The target is a YCII-related domain-containing protein from Pseudomonadota, a small bacterial protein that pairs helices with a strand-rich core. The sequence below may be only one domain of it.

Target sequence: MFIISITYKVDLSLVEQHLEAHRTYLDKYYSNGIFVISGATKPRTGGTIIARASRRVIIEAIVKEDPFYKAGIADYSIVEFVPSKARVGLETLLEG

The binder is an antibody Fv, with a heavy chain (HC) and a light chain (LC), each numbered sequentially from its first residue.

Starting Fv, HC then LC: VH: EVQLLESGGGLVQPGGSLRLSCAASGFTVSLYNTMWVRQAPGKGLEWVSSISSYRGTTFYADTVKGRFTISRDNSKNTLYLQMNSLRAEDTAVYYCARKSFRFPFAIAYWGQGTLVTVSS VL: QSALTQPASVSGSPGQSITISCTGTSSDDGYVDERSWYQQHPGKAPKLMIYDDDERPSGVSNRFSGSKSGNTASLTISGLQAEDEADYYCSSFSLDGKWVFGTGTKVTVL

This is the structural model for those sequences.
Amino acid sequence: MFIISITYKVDLSLVEQHLEAHRTYLDKYYSNGIFVISGATKPRTGGTIIARASRRVIIEAIVKEDPFYKAGIADYSIVEFVPSKARVGLETLLEG
Amino acid sequence: EVQLLESGGGLVQPGGSLRLSCAASGFTVSLYNTMWVRQAPGKGLEWVSSISSYRGTTFYADTVKGRFTISRDNSKNTLYLQMNSLRAEDTAVYYCARKSFRFPFAIAYWGQGTLVTVSS
Amino acid sequence: QSALTQPASVSGSPGQSITISCTGTSSDDGYVDERSWYQQHPGKAPKLMIYDDDERPSGVSNRFSGSKSGNTASLTISGLQAEDEADYYCSSFSLDGKWVFGTGTKVTVL
């Protein structure tokens, strides 16, 4: 699994101009089964996306499709981790 | 043990309609992306349609778009394929299938298939 | 849509190694590069043999191995046995939520 961290480089007013397009982008990747959970950071300096893919290069390509990336208004970091434990009701996160 | 059991296949005339069912056991159908894949007699595999665990978003092959509708009934843990305006080229064995959550680029589980014959 | 081309047939003698190719187009908007492989015996459902180019699901013999170079994926069956006689399909996934299967290869054990 991958952690995608988004850090805004611009004021929130400019981020909000791209927010609807960003949400449509998120819906695509939730629908195809790649995105698991996402949300804004607190304080709202960016966002976090948890994703499933086979390889990092796929996540890198997906990040480049984000309207925030295309507009150049955010920086991205990607960390891969291997899930080893989950609470009852979330065991699907561990399934092969 | 994940199991998928298709039913509802049979003989139908061109222009007719048929609804296929896939009873799922060993998993909750609404939590996974599930699909129909068909195989015409003596031919290869062809993906037909998928339904997402996310808001029930649907996907269709161009060959069936506008004629086929994928759906699910979560209370019955069952996937459906409504096939309308059937043509001779829709004659195939129809498989119900599910992708893995961990391996999102592969189809891990398959049913045994149900035969649809579209013939005059 | 991307097409995946396979040889129509491949044959080998028991104990030999055979390789099945799966070639995509060089430019493919929206399809992931990874290939999966399925075995299908006559009258049976397909079975996943390889995912992510070279990974085996639990319960698949290590006689089956996958590889990929450029746009061509390969499935290799070593120590060929009579039970390996089947049809084999490669597949890829589109980020738009669509799937494509290869043209299929009949493996014959002589």

The site is mixed in character. One helix presents D27, K28, Y29, Y30, S31 and N32, and leads into a loop with G33 and I34. A second loop brings R52, A53, S54 and R55, with I58 on the helix beyond it. The C-terminal end adds T92, L93, E95 and G96. Acidic, basic and greasy patches therefore lie close together. In the starting model, the HC covers the first helix and the C-terminal end, while the LC sits mainly over S54, R55 and K28.

The structures are computer models, and each outcome is a judgement of the modelled interface, not a laboratory measurement. Each round alters the incumbent, the best design so far, and a change is kept only if it is predicted to be an improvement.

### Round 1: HC Y32L

Y32, in CDR-H1, lies against target T92. The change swaps its aromatic ring and hydroxyl for a smaller, purely aliphatic side chain. It is predicted to be harmful, so the incumbent stays. L32 still rests on T92, but HC F105 loses touch with A53 and S54. Leucine's lack of a ring and a polar group may matter here, though the contact at position 32 itself hardly changes.

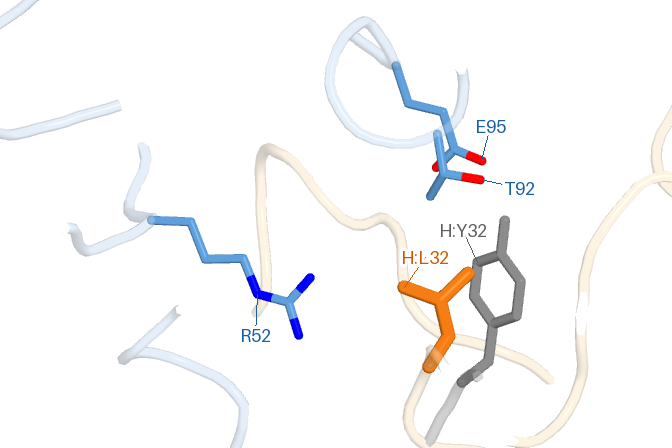
HC Y32L near target residues R52, T92 and E95; the old side chain is gray, the new one orange and the target blue. The close-ups each come from a single predicted structure, whose polar contacts are dashed; the text counts only contacts that most of the models share.

### Round 2: LC D52L

D52, in CDR-L2, sits against target S54, with the basic R55 nearby. The change replaces an acid with a greasy side chain. Predicted affinity decreases, and D52 is retained. L52 touches both S54 and R55, so contact is not what is missing. A likely reason is the loss of negative charge beside an arginine.

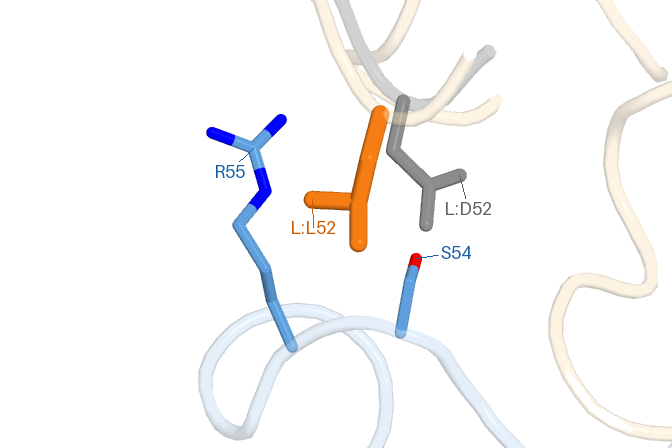
LC D52L near target residues S54 and R55.

### Round 3: HC F105A

F105, in CDR-H3, reaches I34, A53, S54 and I58 on the target. Alanine removes nearly all of that side chain. The change is predicted to be strongly harmful and is dropped. The model cannot place A105 with confidence, so its contacts are unknown. Lost hydrophobic bulk is the simplest explanation.

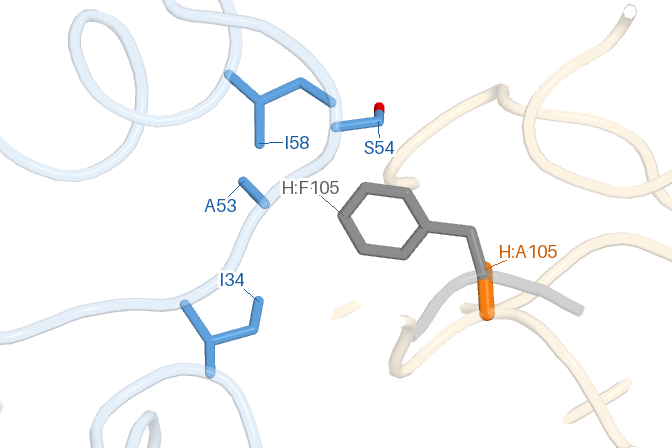
HC F105A near target residues I34, A53, S54 and I58.

### Round 4: HC F103R

F103, also in CDR-H3, packs against G96 at the target's C-terminal end. The change trades an aromatic ring for a long, positively charged side chain. It is predicted to be helpful, and R103 enters the incumbent. R103 itself makes only marginal contact with E95 and G96, while neighboring HC R102 gains contacts with M1 and L93. Positive charge near acidic E95 may contribute, although no salt bridge between them is seen.

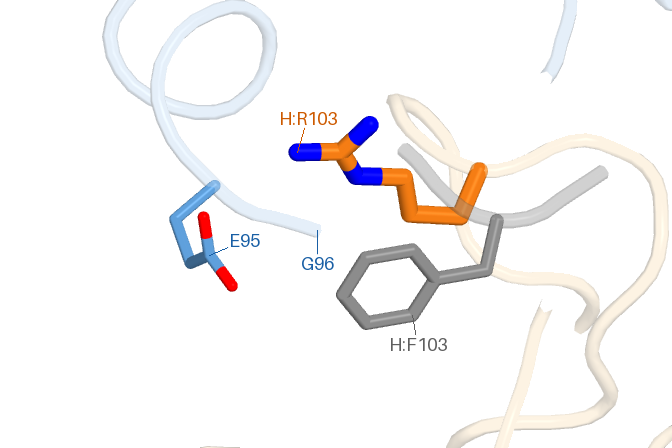
HC F103R near target residues E95 and G96.

### Round 5: HC N33S

N33, in CDR-H1, uses its side chain to hydrogen-bond to the backbone of target S31. Serine is also polar, but shorter. The change is predicted to be harmful, and N33 stays. S33 makes no lasting contact with the target, which suggests that it is too short to replace the asparagine.

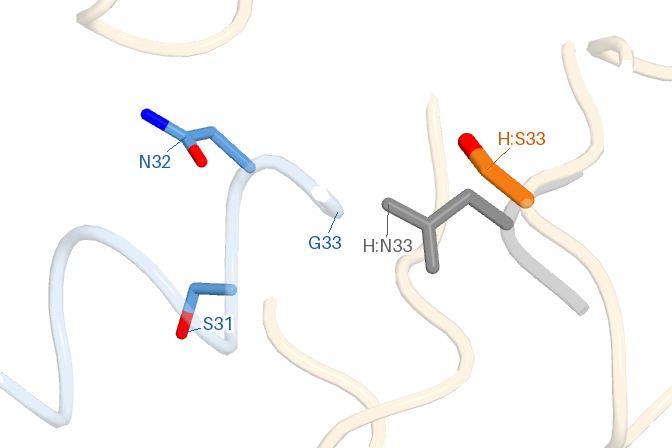
HC N33S near target residues S31, N32 and G33.

### Round 6: LC E34Q

E34, in CDR-L1, hydrogen-bonds to target S54, touches I58 and forms a salt bridge with R55. Glutamine has nearly the same shape but no charge. Predicted affinity decreases, and the glutamate is kept. Q34 preserves the hydrogen bond and the packing but loses the salt bridge, so the missing charge is the likeliest cause.

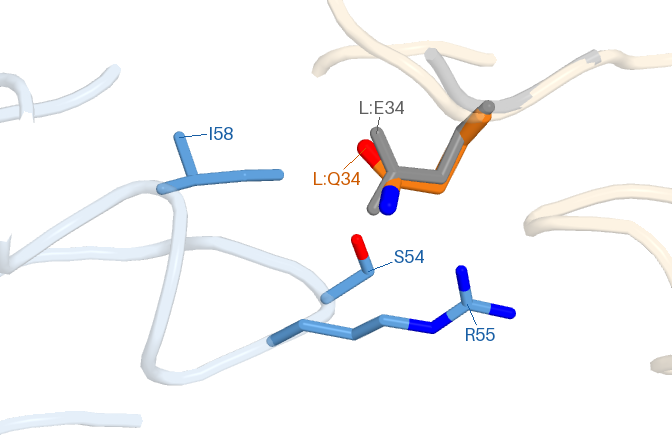
LC E34Q near target residues S54, R55 and I58.

### Round 7: HC S52N

S52, in CDR-H2, packs against target S31 and hydrogen-bonds to its backbone. Asparagine is polar too, but larger. Predicted affinity decreases sharply, and the change is rejected. N52 keeps both of the serine's interactions, yet HC N33 loses its own hydrogen bond to S31. The extra bulk may disturb this shared spot; a new salt bridge between HC R98 and E95 does not make up for it.

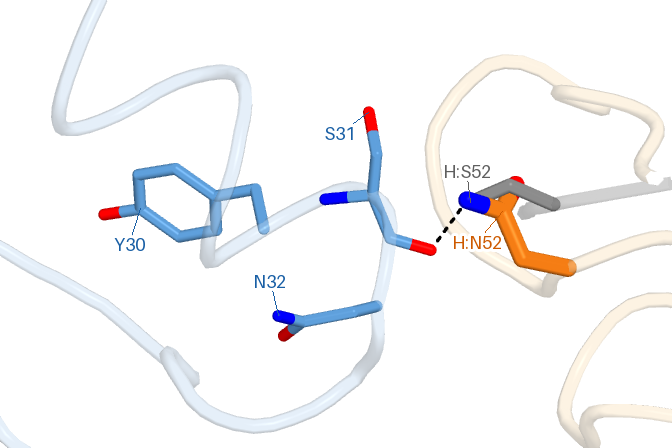
HC S52N near target residues Y30, S31 and N32.

### Round 8: LC E34H

The same glutamate, still bonded to S54 and R55, is now exchanged for histidine, an aromatic side chain without negative charge. The change is predicted to be strongly harmful, and E34 remains. H34 rests against R55 and I58 but has neither the hydrogen bond to S54 nor the salt bridge. Losing both polar links plausibly explains the large drop.

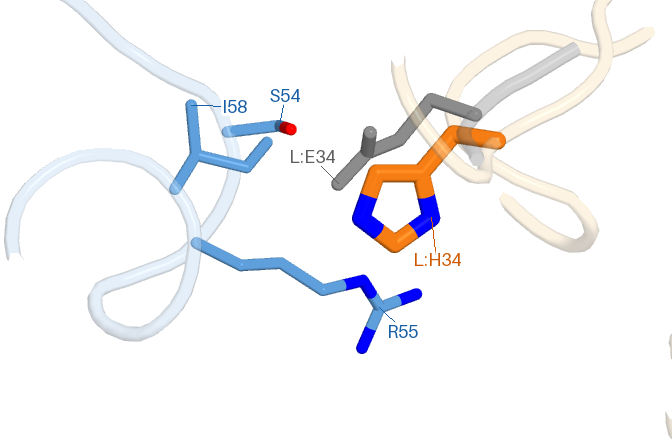
LC E34H near target residues S54, R55 and I58.

### Round 9: LC D52V

D52, in contact with S54, is tested again, this time with the smaller, branched valine. The change is predicted to be harmful, leaving the incumbent as it was. Like leucine before it, V52 touches both S54 and R55. Here too, the lost acid beside R55 is a reasonable explanation, though several HC R102 contacts also disappear.

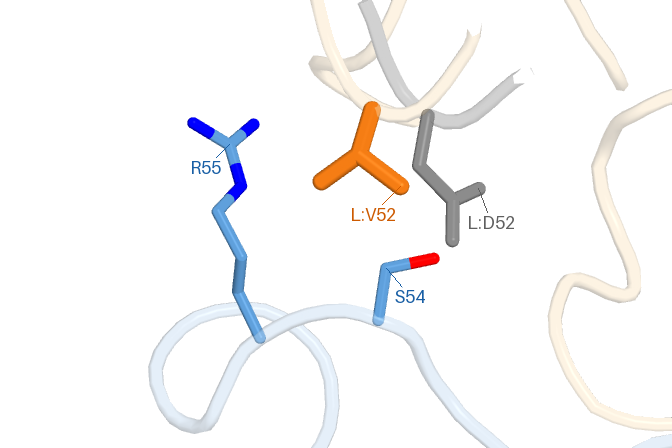
LC D52V near target residues S54 and R55.

### Round 10: HC K99Y

K99, in CDR-H3, hydrogen-bonds through its side chain to the backbone of target N32. The change gives up a flexible positive charge for an aromatic ring with a hydroxyl. Predicted affinity increases, and Y99 joins the incumbent. It turns to R52, packing against it and hydrogen-bonding to it, while HC Y32 gains a hydrogen bond to E95. Removing a positive charge from the vicinity of R52 may help.

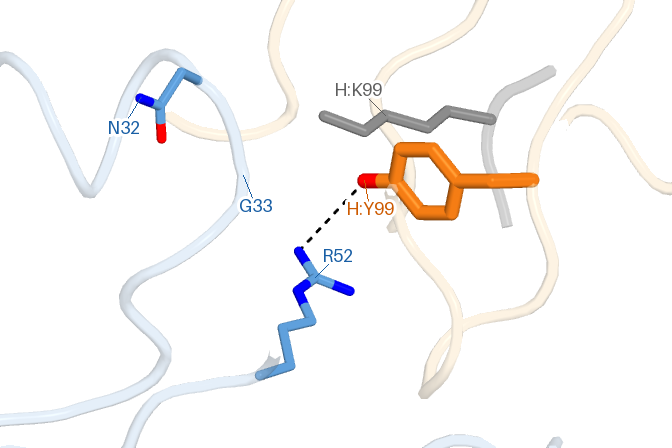
HC K99Y near target residues N32, G33 and R52.

### Round 11: HC R103F

R103, now packed on G96, is returned to phenylalanine with Y99 in place. The change is predicted to be strongly harmful, so arginine stays. F103 still covers G96, but contacts made by HC L31, Y99 and F101 are lost. As the local contact is the same, arginine's positive charge near E95 remains a possible, unproven reason.

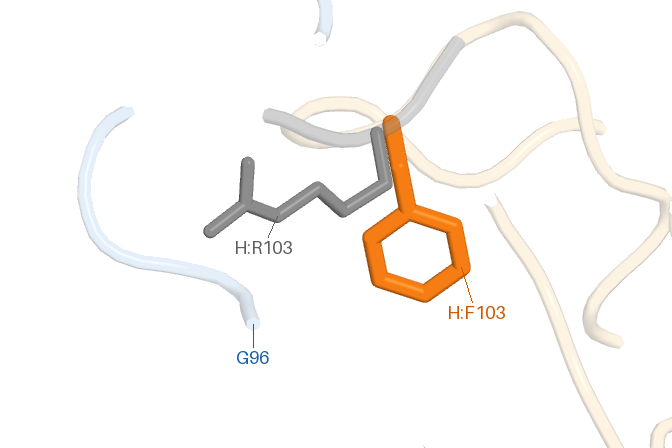
HC R103F near target residue G96.

### Round 12: LC V32A

V32, in CDR-L1, packs against target I58. Alanine is also nonpolar, but smaller. Predicted affinity falls sharply, and V32 is kept. A32 only grazes I58, consistent with a poorly filled hydrophobic contact. HC R102 also loses its backbone pairing with E95, a change that the substitution does not obviously explain.

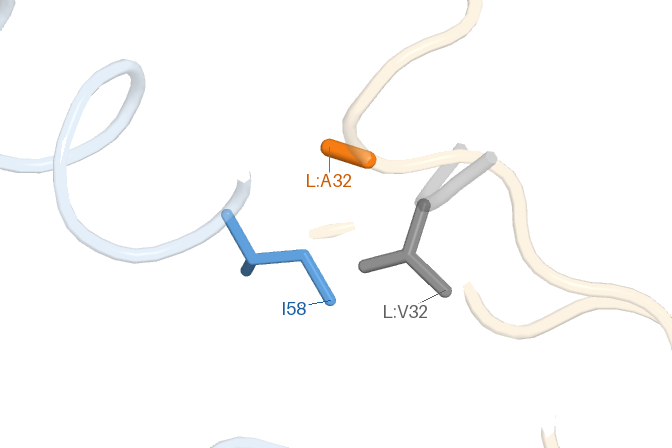
LC V32A near target residue I58.

### Round 13: HC Y54S

Y54, in CDR-H2, hydrogen-bonds to target D27 and packs across D27, Y30 and S31. Serine keeps a hydroxyl but loses the ring. The change is predicted to be strongly harmful and goes no further. S54 touches only Y30, so the tyrosine's reach and aromatic surface are probably what is missed.

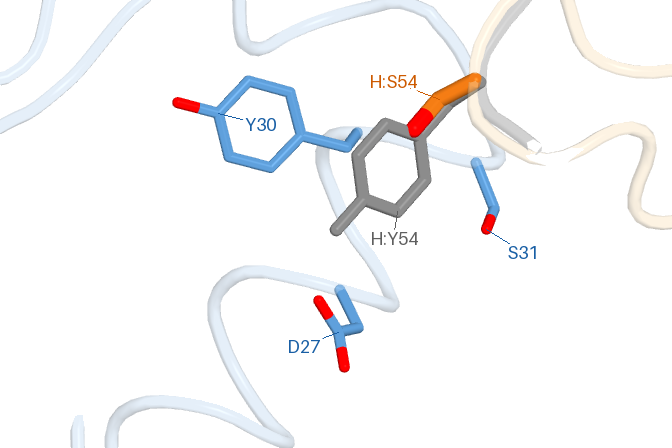
HC Y54S near target residues D27, Y30 and S31.

### Round 14: HC F59S

F59, at the edge of CDR-H2, packs against target S31. The change puts a small polar group in place of a large ring. It is predicted to be harmful, and F59 stays. S59 has no stable contact with the target, and HC T57 loses its hydrogen bond to S31. Lost aromatic bulk is the likely cause.

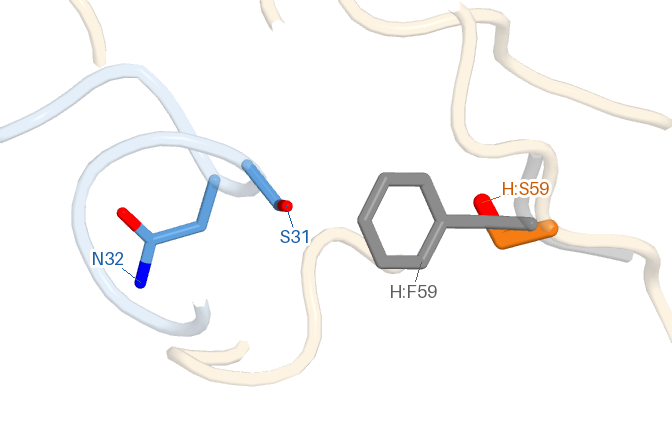
HC F59S near target residues S31 and N32.

### Round 15: HC F105I

F105, in contact with I34, A53, S54 and I58, is exchanged for isoleucine, which is hydrophobic but has no ring. Predicted affinity decreases greatly, and F105 remains. The position of I105 is too uncertain to read contacts from. Since alanine also did badly, the site seems to need the phenylalanine's larger aromatic surface, not just any greasy group.

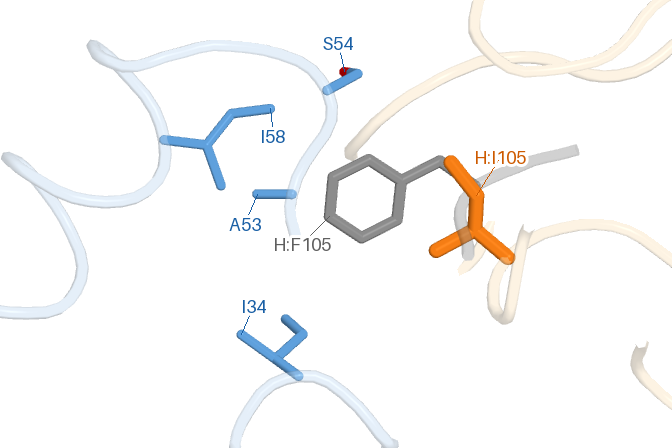
HC F105I near target residues I34, A53, S54 and I58.

### Round 16: HC P104I

P104, in CDR-H3, packs against target R52. Isoleucine offers a longer, more flexible hydrophobic side chain. The change is predicted to be helpful and becomes part of the incumbent. I104 touches G33 and I34 as well as R52, so added hydrophobic contact is a plausible reason. In exchange, HC Y99 no longer packs on R52, and F105 lets go of S54.

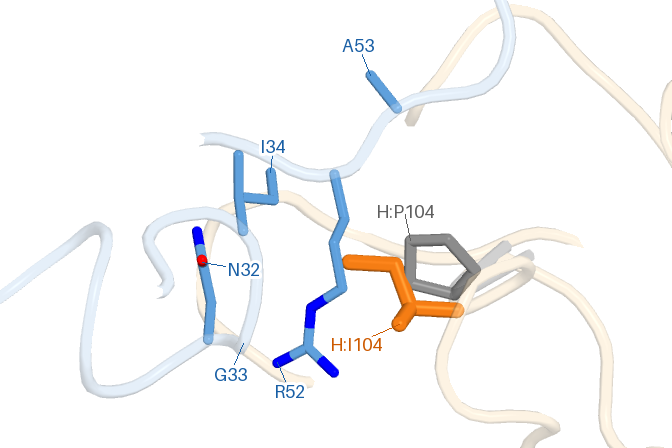
HC P104I near target residues N32, G33, I34, R52 and A53.

### The best design

The overall best carries K99Y + F103R + P104I, all in CDR-H3, and is predicted to be far better than the starting Fv.

Final Fv, HC then LC: VH: EVQLLESGGGLVQPGGSLRLSCAASGFTVSLYNTMWVRQAPGKGLEWVSSISSYRGTTFYADTVKGRFTISRDNSKNTLYLQMNSLRAEDTAVYYCARYSFRRIFAIAYWGQGTLVTVSS VL: QSALTQPASVSGSPGQSITISCTGTSSDDGYVDERSWYQQHPGKAPKLMIYDDDERPSGVSNRFSGSKSGNTASLTISGLQAEDEADYYCSSFSLDGKWVFGTGTKVTVL

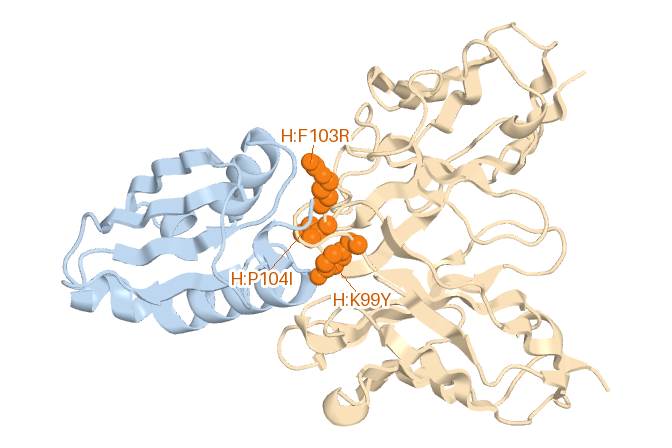
The whole final complex, with the target pale blue, the binder pale orange and the changed side chains as orange spheres.

### What this target wants from a binder

The predictions favor an HC that grips the 27–32 helix with side chains of particular sizes. Y54 should stay a large aromatic that can hydrogen-bond to D27, and F59 should keep its bulk over S31. Beside them, N33 and S52 both bond to the S31 backbone: shortening the first or enlarging the second is predicted to hurt.

In CDR-H3, F105 is the hydrophobic anchor against I34, A53 and I58, and neither alanine nor isoleucine replaces it. Position 104 favors isoleucine over proline. Position 103 favors arginine over phenylalanine in both backgrounds tried, though its contacts do not fully show why. Tyrosine is preferred to lysine at 99, but with less certainty about the cause, since Y99 has no listed target contact in the final model. In CDR-H1, Y32 is preferred to leucine, and in the final model it hydrogen-bonds to E95.

The LC should bring negative charge to R55. E34 does this directly, and neither glutamine nor histidine matches it. D52 is preferred to leucine or valine, even though both make contact. V32 should keep enough bulk to cover I58.

What to avoid, then, is stripping acids from around R55, trimming the large side chains over S31 and I58, or assuming that a preserved contact means preserved affinity. All of this remains prediction until binding is measured.